Replacing residues in a minibinder against a DGC domain protein

A proline, its side chain closed into a rigid ring, sits on a helix in the binding site of this target, a DGC domain protein from Acetobacterium. Nonpolar residues surround it, with an acidic loop and several arginines nearby. The binder was a helical miniprotein of 92 residues.

Target sequence: MINNKIGIISCSGEECLGGTISRLAVRKMMEELKPGMVSTLCLPLFIAGDGGEREFAEKYPTIAVDGCSKCCAKRAIVKYSNQVAGSVDVTEIIGEDKALEKPLSTRHLTDEHHEYVNKTAAITCQIFDDILAKQ

Starting binder sequence: GLENMLRRSIRAANRKIREYEADPNLDDVERKILAHFKRVKKRLKKAKSLDDYKEIIIAHGYFYVRYRGQGELGDKAASVHSLAHIMAVPLL

The predicted pose of the binder on its target:
């Protein structure tokens, strides 16, 4: 039996551009790249210890997509559940200075910002595919 | 500690409230989000324990999860989720 449940936790903060990029990349995974295949988890619920978020990440491989070098999603998975199955850090993709810029409304994102989202989503998608292939 | 987390969280809630109140064109969903932030601020002022604090985070998380993946509604709900994030991260 193939178990193909795979979790993804993005940064839940919109206090910097990197946070927005990480959320939109995971949304692109959920809606466009891997429709019906992605189990997204909620970082604040995970940290507060509610429901099945931590138990899911204990049982199933879970990817962290972090918006800044604090790596809150990665740290939460490792602290409460399991080693990460993959880790994406937007600062390594677009640079720390860019990631720490003030966030913009999603209606005002430029072509450059959408390229950042696409690049982050593609990297995450490759990690997702690698995990799926090993199951 | 808890006192610093509460103070920080109330400041963040105030920022969200000011942002929404400055917009003359709030729709029905955005007005509900504004009312939610005001309720959260009130709850934060009454919170006396870490458990009280975590329950507020949990209520925020479920608000966002309901609307996640619903396009523009999800983008509007991200503001709620961001406040929950600000509250939750110091617990790490």
């Amino acid at each position: 039996m193939i178990n193909n449940k795979i979790g993804i936790i993005s940064c839940s903060g919109e206090e910097c551009l990197g946070g927005t990029i990480s959320r939109l990349a995971v949304r692109k995974m959920m809606e466009e790249l891997k429709p019906g295949m992605v189990s997204t988890l909620c970082l604040p619920l995970f940290i507060a210890g509610d429901g099945g978020e931590r138990e899911f990440a204990e049982k199933y491989p879970t990817i962290a997509v972090d918006g800044c070098s604090k790596c809150c999603a990665k740290r939460a998975i490792v602290k409460y559940s399991n080693q990460v199955a993959g880790s994406v850090d937007v600062t390594e993709i677009i640079g720390e200075d860019k990631a720490l810029e003030k966030p913009l409304s999603t209606r005002h994102l430029t072509d450059e910002h959408h390229e950042y989202v696409n690049k982050t989503a593609a990297i995450t998608c490759q990690i997702f595919d690698d995990i799926l292939a090993k199951q | 500690g808890l006192e610093n987390m509460l103070r920080r969280s109330i400041r963040a809630a105030n920022r969200k409230i000011r942002e929404y109140e400055a917009d003359p064109n709030l729709d029905d969903v955005e007005r509900k989000i504004l009312a939610h932030f005001k309720r959260v601020k009130k709850r934060l002022k009454k919170a006396k324990s870490l458990d009280d604090y975590k329950e507020i985070i949990i209520a925020h998380g479920y608000f966002y999860v309901r609307y996640r993946g619903q396009g523009e509604l999800g983008d509007k709900a991200a503001s709620v989720h961001s406040l929950a994030h600000i509250m939750a991260v110091p617990l790490l």

Every structure and outcome described here was predicted by computer, and none was measured in a laboratory. At the start, the binder's third helix lay against target Cys42, Pro44, Leu45 and Ala48, while its fourth ran from target Arg23 past the acidic loop to Ile47 and Cys72. All replacements were in the binder, and each design was made from and compared with the best so far, called the working design.

Design 1. Ala84Gly made the modelled interaction stronger. Ala84, in the binder's fourth helix, had packed against target Pro44, which glycine only grazed. Removing a methyl group usually costs packing, but here it may have let the helix settle more comfortably over the ring. Binder Asp75 also gained hydrogen bonds to target Ser105 and the Thr106 backbone. This became the working design.

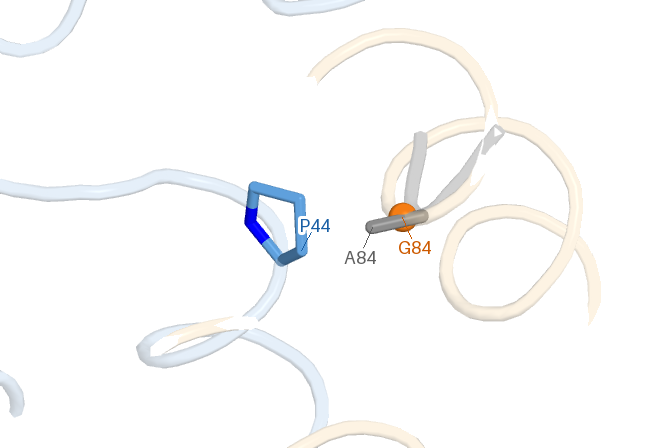
Ala84Gly beside target Pro44, with the old side chain in gray, the new in orange and target residues in blue. Each close-up shows one of several predicted models, with close polar atoms joined by dashes; some don't hold up in repeat predictions, and the text doesn't count them.

Design 2. With Ile57Phe + Gly84Ser, the modelled interface deteriorated sharply. Ile57, in the binder's third helix, had touched target Pro44 and Ala48, whereas phenylalanine kept only Ala48. Serine put a side chain back against Pro44. Both replacements added bulk near the proline, so crowding was plausible, though either could have been responsible.

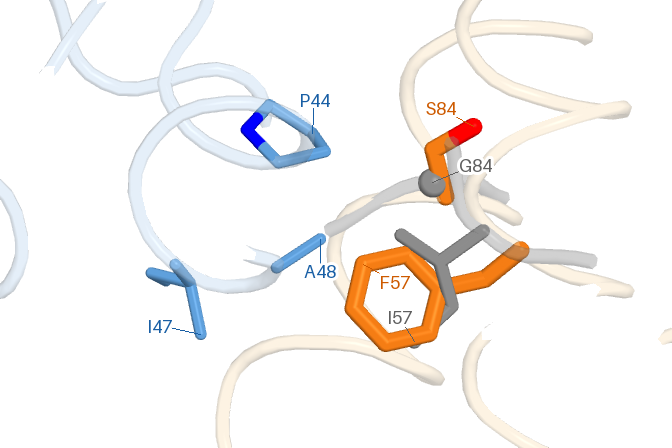
Ile57Phe and Gly84Ser with target Pro44, Ile47 and Ala48.

Design 3. Asp75Ala + Ala88Gly left the modelled interaction much weaker. Binder Asp75 had hydrogen-bonded to target Ser105 and Thr106, which alanine's side chain could not do. Binder Ala88 had rested on target Pro44 and Ile47, and glycine merely brushed Ile47. The fourth helix thus lost polar contacts at one end and packing at the other.

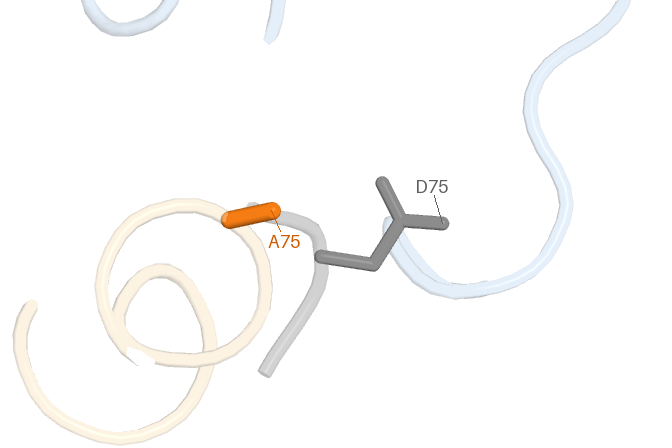
Asp75Ala, with the old binder laid onto the new pose and no target residue near enough to draw.

Design 4. Asp75Tyr + Ala78Leu + Leu92Arg caused a large deterioration in the modelled interface. The binder shifted, with Tyr75 and Leu78 both leaning on target Arg27 and the Asp75 hydrogen bonds gone. The binder's terminal Leu92 had nestled among target Ile47, Cys72, Arg75 and Ala76. Arginine abandoned that largely nonpolar patch and lay near target Lys70, where like charges probably repelled.

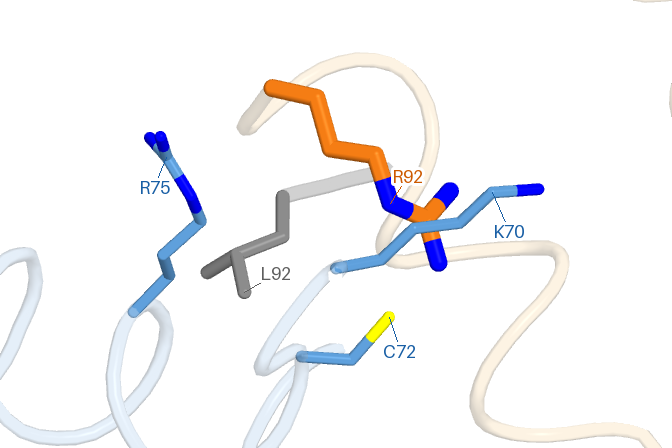
Leu92Arg with target Lys70, Cys72 and Arg75, the old binder laid onto the new pose.

Design 5. Ser82Asp left the modelled interaction essentially unchanged. Serine, in the binder's fourth helix, had touched target Glu14. Aspartate kept that contact and added packing on target Gly13 and hydrogen bonds to the loop backbone, but brought a negative charge near target Glu15. Gain and penalty may have cancelled, and the working design kept its serine.

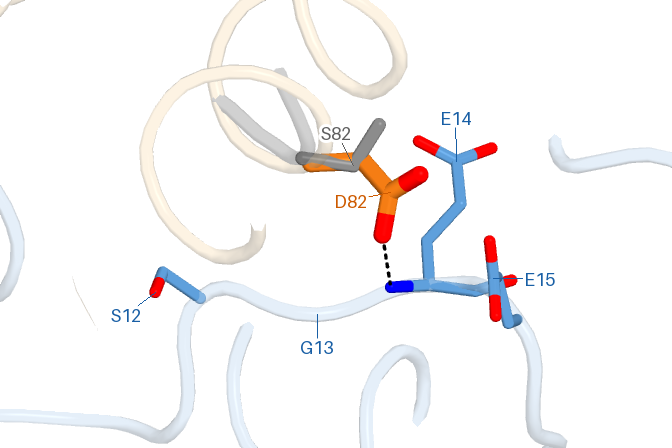
Ser82Asp with target Ser12, Gly13, Glu14 and Glu15.

Design 6. The modelled interface improved with Ile58Lys + Leu92Met. In the binder's third helix, lysine preserved isoleucine's packing on target Leu45 and Ala48 and also reached Asp50, a suitable neighbour for a positive side chain. Flexible, nonpolar Met92 held on to target Ile47, Cys72 and Ala76 and kept the backbone hydrogen bond to Lys79, though it lost Arg75. Their contributions could not be separated, and both entered the working design.

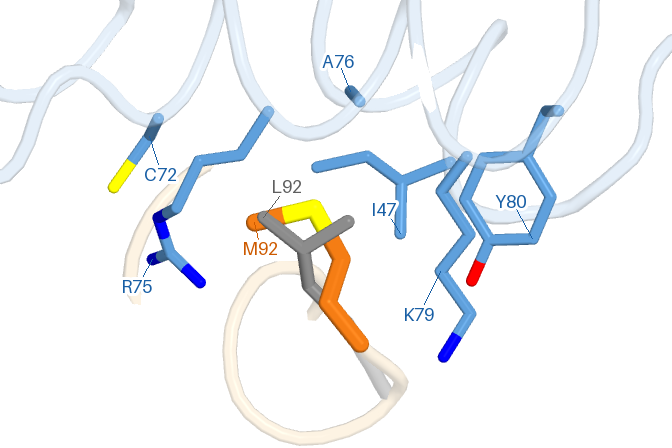
Leu92Met with target Ile47, Cys72, Arg75, Ala76, Lys79 and Tyr80.

Design 7. After His85Lys, the modelled interaction was weaker. Histidine, in the binder's fourth helix, had hydrogen-bonded to target Ser12 and the Gly13 backbone. Lysine still packed on target Gly13 and Cys72 but made neither bond, and binder His81 lost its hold on target Glu14. In this setting the ring seemed better suited to the loop.

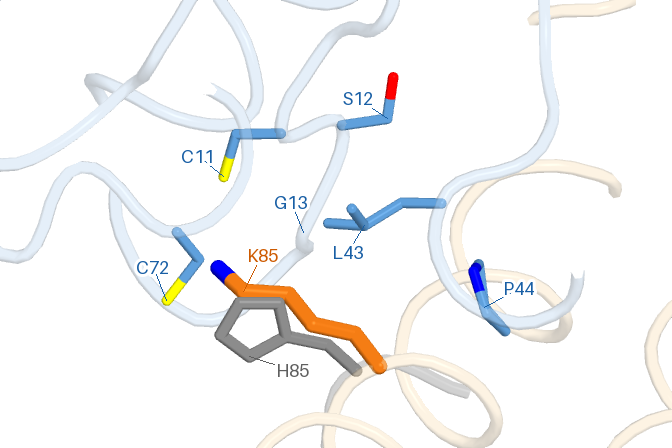
His85Lys with target Cys11, Ser12, Gly13, Leu43, Pro44 and Cys72.

Design 8. Tyr53Leu + Ser82Asp also weakened the modelled interaction. Binder position 53 had no lasting target contact with either side chain. At 82, serine's hydrogen bond to target Glu15 gave way to backbone bonds and a like-charge approach. Since Ser82Asp had been neutral earlier, losing the tyrosine may have mattered, but the working design had changed in between.

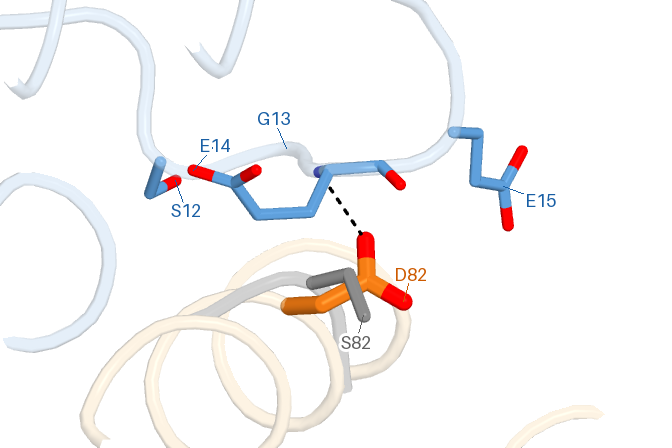
Ser82Asp with target Ser12, Gly13, Glu14 and Glu15.

Design 9. The modelled interface deteriorated under Val65Leu + Arg68Trp + His81Phe. Binder Leu65 added target Leu45 to valine's contact with Cys42, and Trp68 spread over target Arg23, Val26, Arg27, Met30 and Thr40. However, the hydrogen bonds from binder Arg68 to target Thr40 and from binder His81 to target Glu14 disappeared. Broader nonpolar contact apparently did not compensate for them.

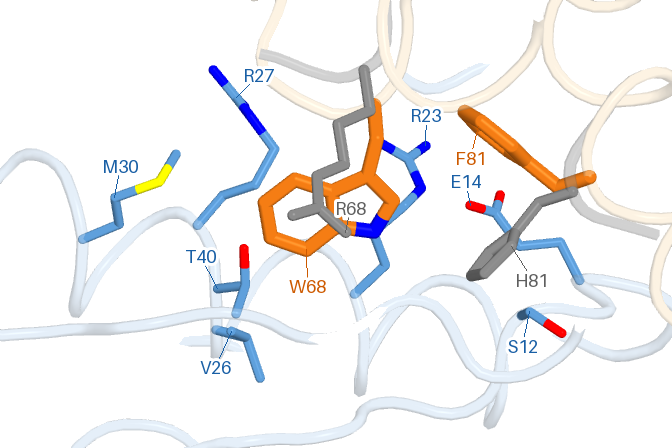
His81Phe and Arg68Trp with target Ser12, Glu14, Arg23, Val26, Arg27, Met30 and Thr40.

Design 10. Ser82Asp + His85Lys gave a weaker modelled interaction. Binder Lys85 packed on target Cys11 and Cys72 and formed a salt bridge with Glu15, while Asp82 bonded to the target's Glu14 backbone. These contacts seemingly did not offset the lost hydrogen bonds from histidine to target Ser12 and Gly13 and from serine to Glu15.

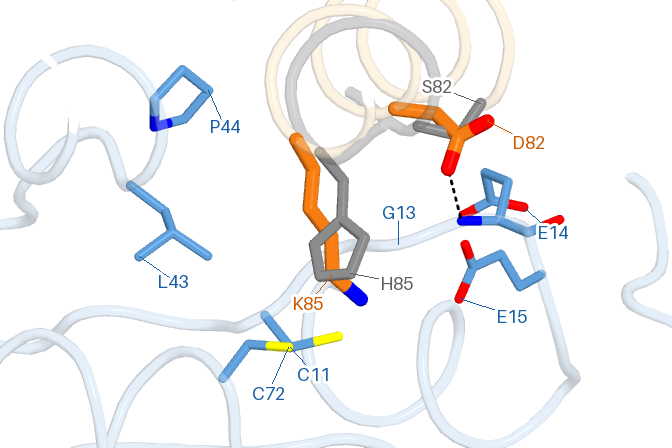
His85Lys and Ser82Asp with target Cys11, Gly13, Glu14, Glu15, Leu43, Pro44 and Cys72.

Design 11. With Asn4Asp, the modelled interface deteriorated. Neither residue, in the binder's first helix, touched the target consistently. Elsewhere, binder Tyr62 lost its packing on target Asp50 and binder Asp75 lost a salt bridge to target Arg107, but the contacts did not reveal why.

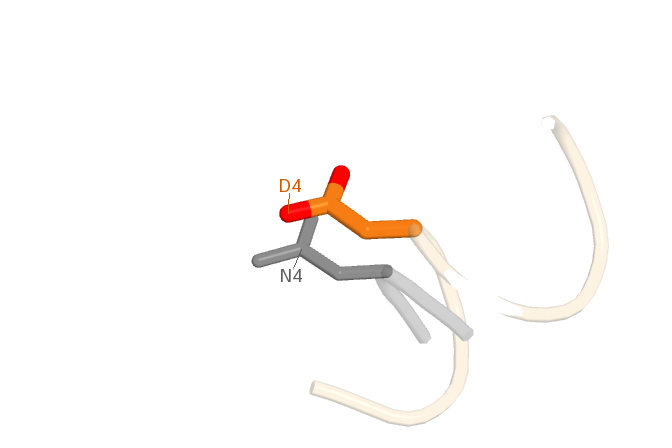
Asn4Asp, with no target residue near enough to draw.

Design 12. Arg66Glu + His85Lys made the modelled interaction weaker. The charge reversal at binder position 66 involved no persistent target contact. Lys85 again exchanged histidine's hydrogen bonds for a salt bridge with target Glu15. His85Lys alone had produced a similar decline, so the effect of Arg66Glu remained unclear.

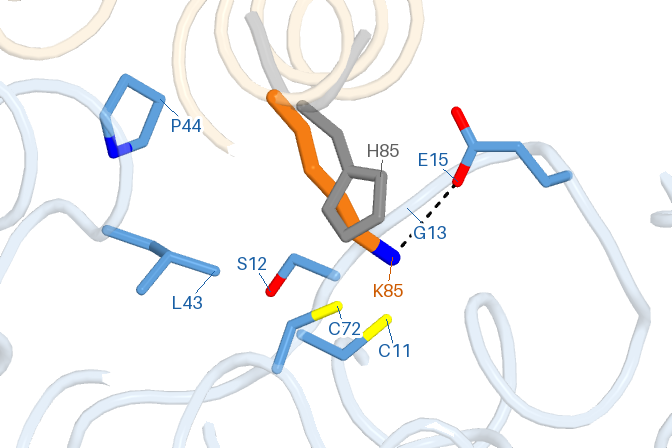
His85Lys with target Cys11, Ser12, Gly13, Glu15, Leu43, Pro44 and Cys72.

Design 13. Val29Phe + Ser82Asp + His85Lys improved the modelled interface. Binder Lys85, lacking histidine's hydrogen bonds, lay along target Cys11, Gly13, Leu43 and Cys72, and Asp82 bonded to the target's Glu14 backbone despite nearby Glu15. Binder Asp75 gained salt bridges to target Arg23 and Arg27. Only Val29Phe distinguished this from design 10, yet position 29, in the second helix, had no stable target contact before or after. Phenylalanine perhaps acted indirectly, through the packing of the binder's own helices. All three replacements joined the working design.

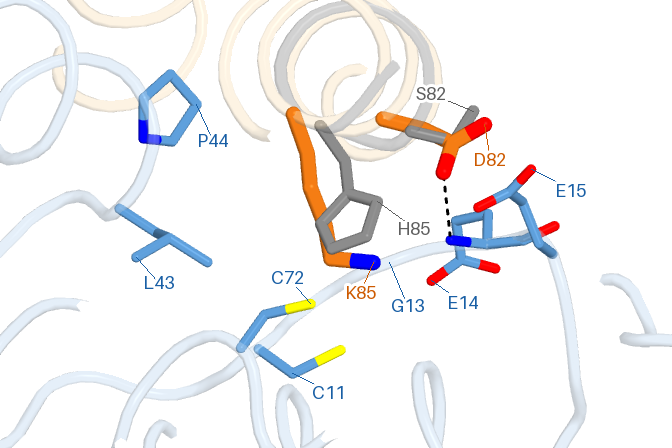
His85Lys and Ser82Asp with target Cys11, Gly13, Glu14, Glu15, Leu43, Pro44 and Cys72.

Design 14. Glu30Gln + Ile57Leu + Ala88Val weakened the modelled interaction greatly. The binder could no longer be placed reliably, so its new contacts were unknown. Binder Glu30 had made no regular target contact, whereas Ile57 had packed on target Pro44 and Ala48, and Ala88 on Ile47. Altered shape or added bulk at these positions may have spoiled a close fit.

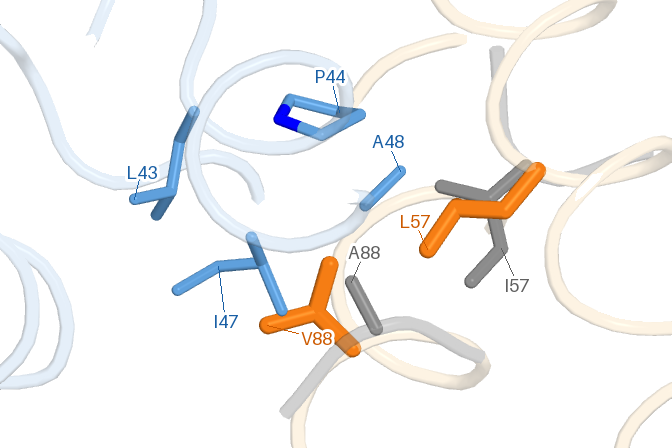
Ala88Val and Ile57Leu with target Leu43, Pro44, Ile47 and Ala48.

Design 15. The modelled interface deteriorated severely with Ala78Pro. Binder Ala78 had packed on target Glu14 and Arg23, but proline only skimmed Ser12 and Glu14. The binder moved, and its Asp75 lost its bonds to target Arg23 and Thr106. Proline cannot donate a backbone hydrogen bond and probably distorted the fourth helix.

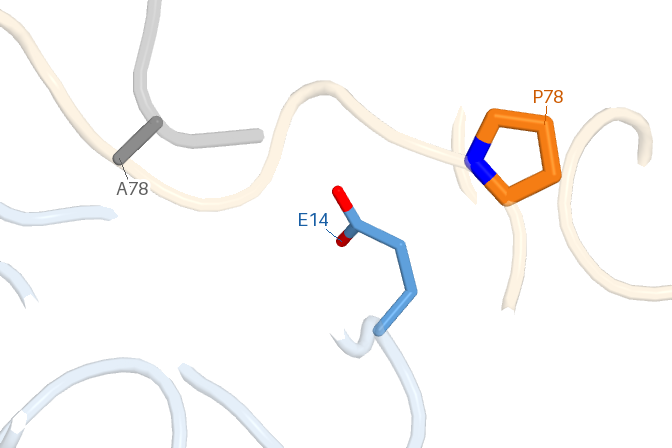
Ala78Pro with target Glu14, the old binder laid onto the new pose.

Design 16. Arg68Lys + Asp75Arg + Asp82Tyr produced a far weaker modelled interaction. Binder Lys68 preserved the hydrogen bonds to target Thr40, and Tyr82 packed on target Glu14 and Glu15 but lost aspartate's backbone bond. Binder Arg75 paired with target Glu31, yet gave up the salt bridges to Arg23 and Arg27 and brought its positive charge close to Arg27. That reversal was a likely cause, though it was not isolated.

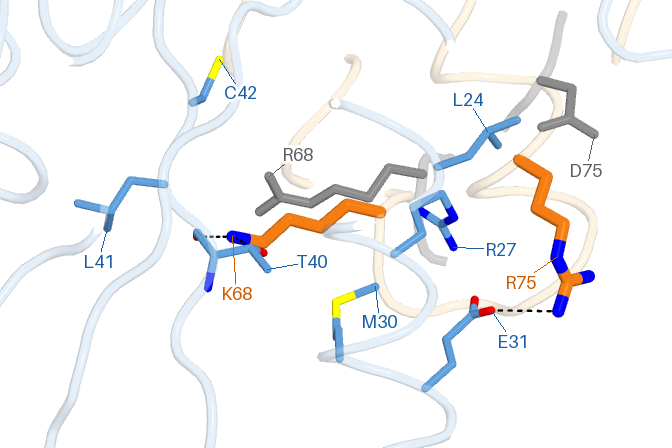
Arg68Lys and Asp75Arg with target Leu24, Arg27, Met30, Glu31, Thr40, Leu41 and Cys42.

Design 13 was the best overall, carrying Val29Phe + Ile58Lys + Ser82Asp + Ala84Gly + His85Lys + Leu92Met. Its interface was predicted with confidence, and its modelled interaction was much stronger than the starting binder's.

Final binder sequence: GLENMLRRSIRAANRKIREYEADPNLDDFERKILAHFKRVKKRLKKAKSLDDYKEIIKAHGYFYVRYRGQGELGDKAASVHDLGKIMAVPLM

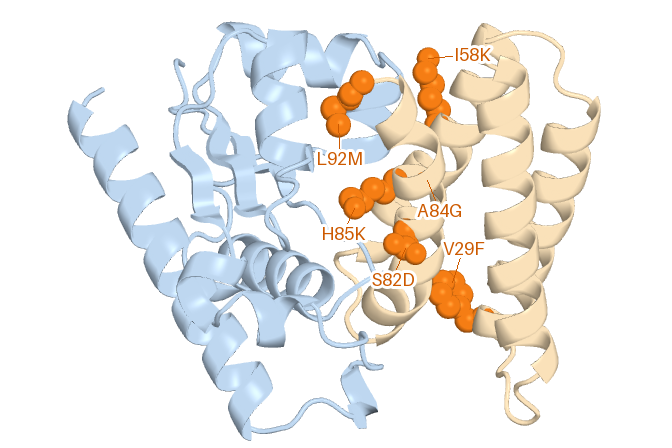
The final complex, with the target pale blue, the binder pale orange and side chains that differ from the start as orange spheres.

The predictions favored a close fit around target Pro44, Ile47 and Ala48, with binder Ile57, Gly84 and Ala88. Nonpolar Met92 suited the patch around target Cys72, while Lys58, Tyr62 and Val65 covered target Cys42, Leu45 and Asp50. The preferred polar anchors were a hydrogen-bond donor at binder 68 for target Thr40 and aspartate at binder 75 for target Arg23, Arg27 and Thr106. Along the acidic loop, the predictions favored binder Ala78 and His81, and the Asp82 and Lys85 pair only in company with Phe29. They argued against proline at 78 and, on the less certain evidence of combined replacements, against extra bulk near target Pro44, arginine at binder 92 and any loss of the negative charge at binder 75.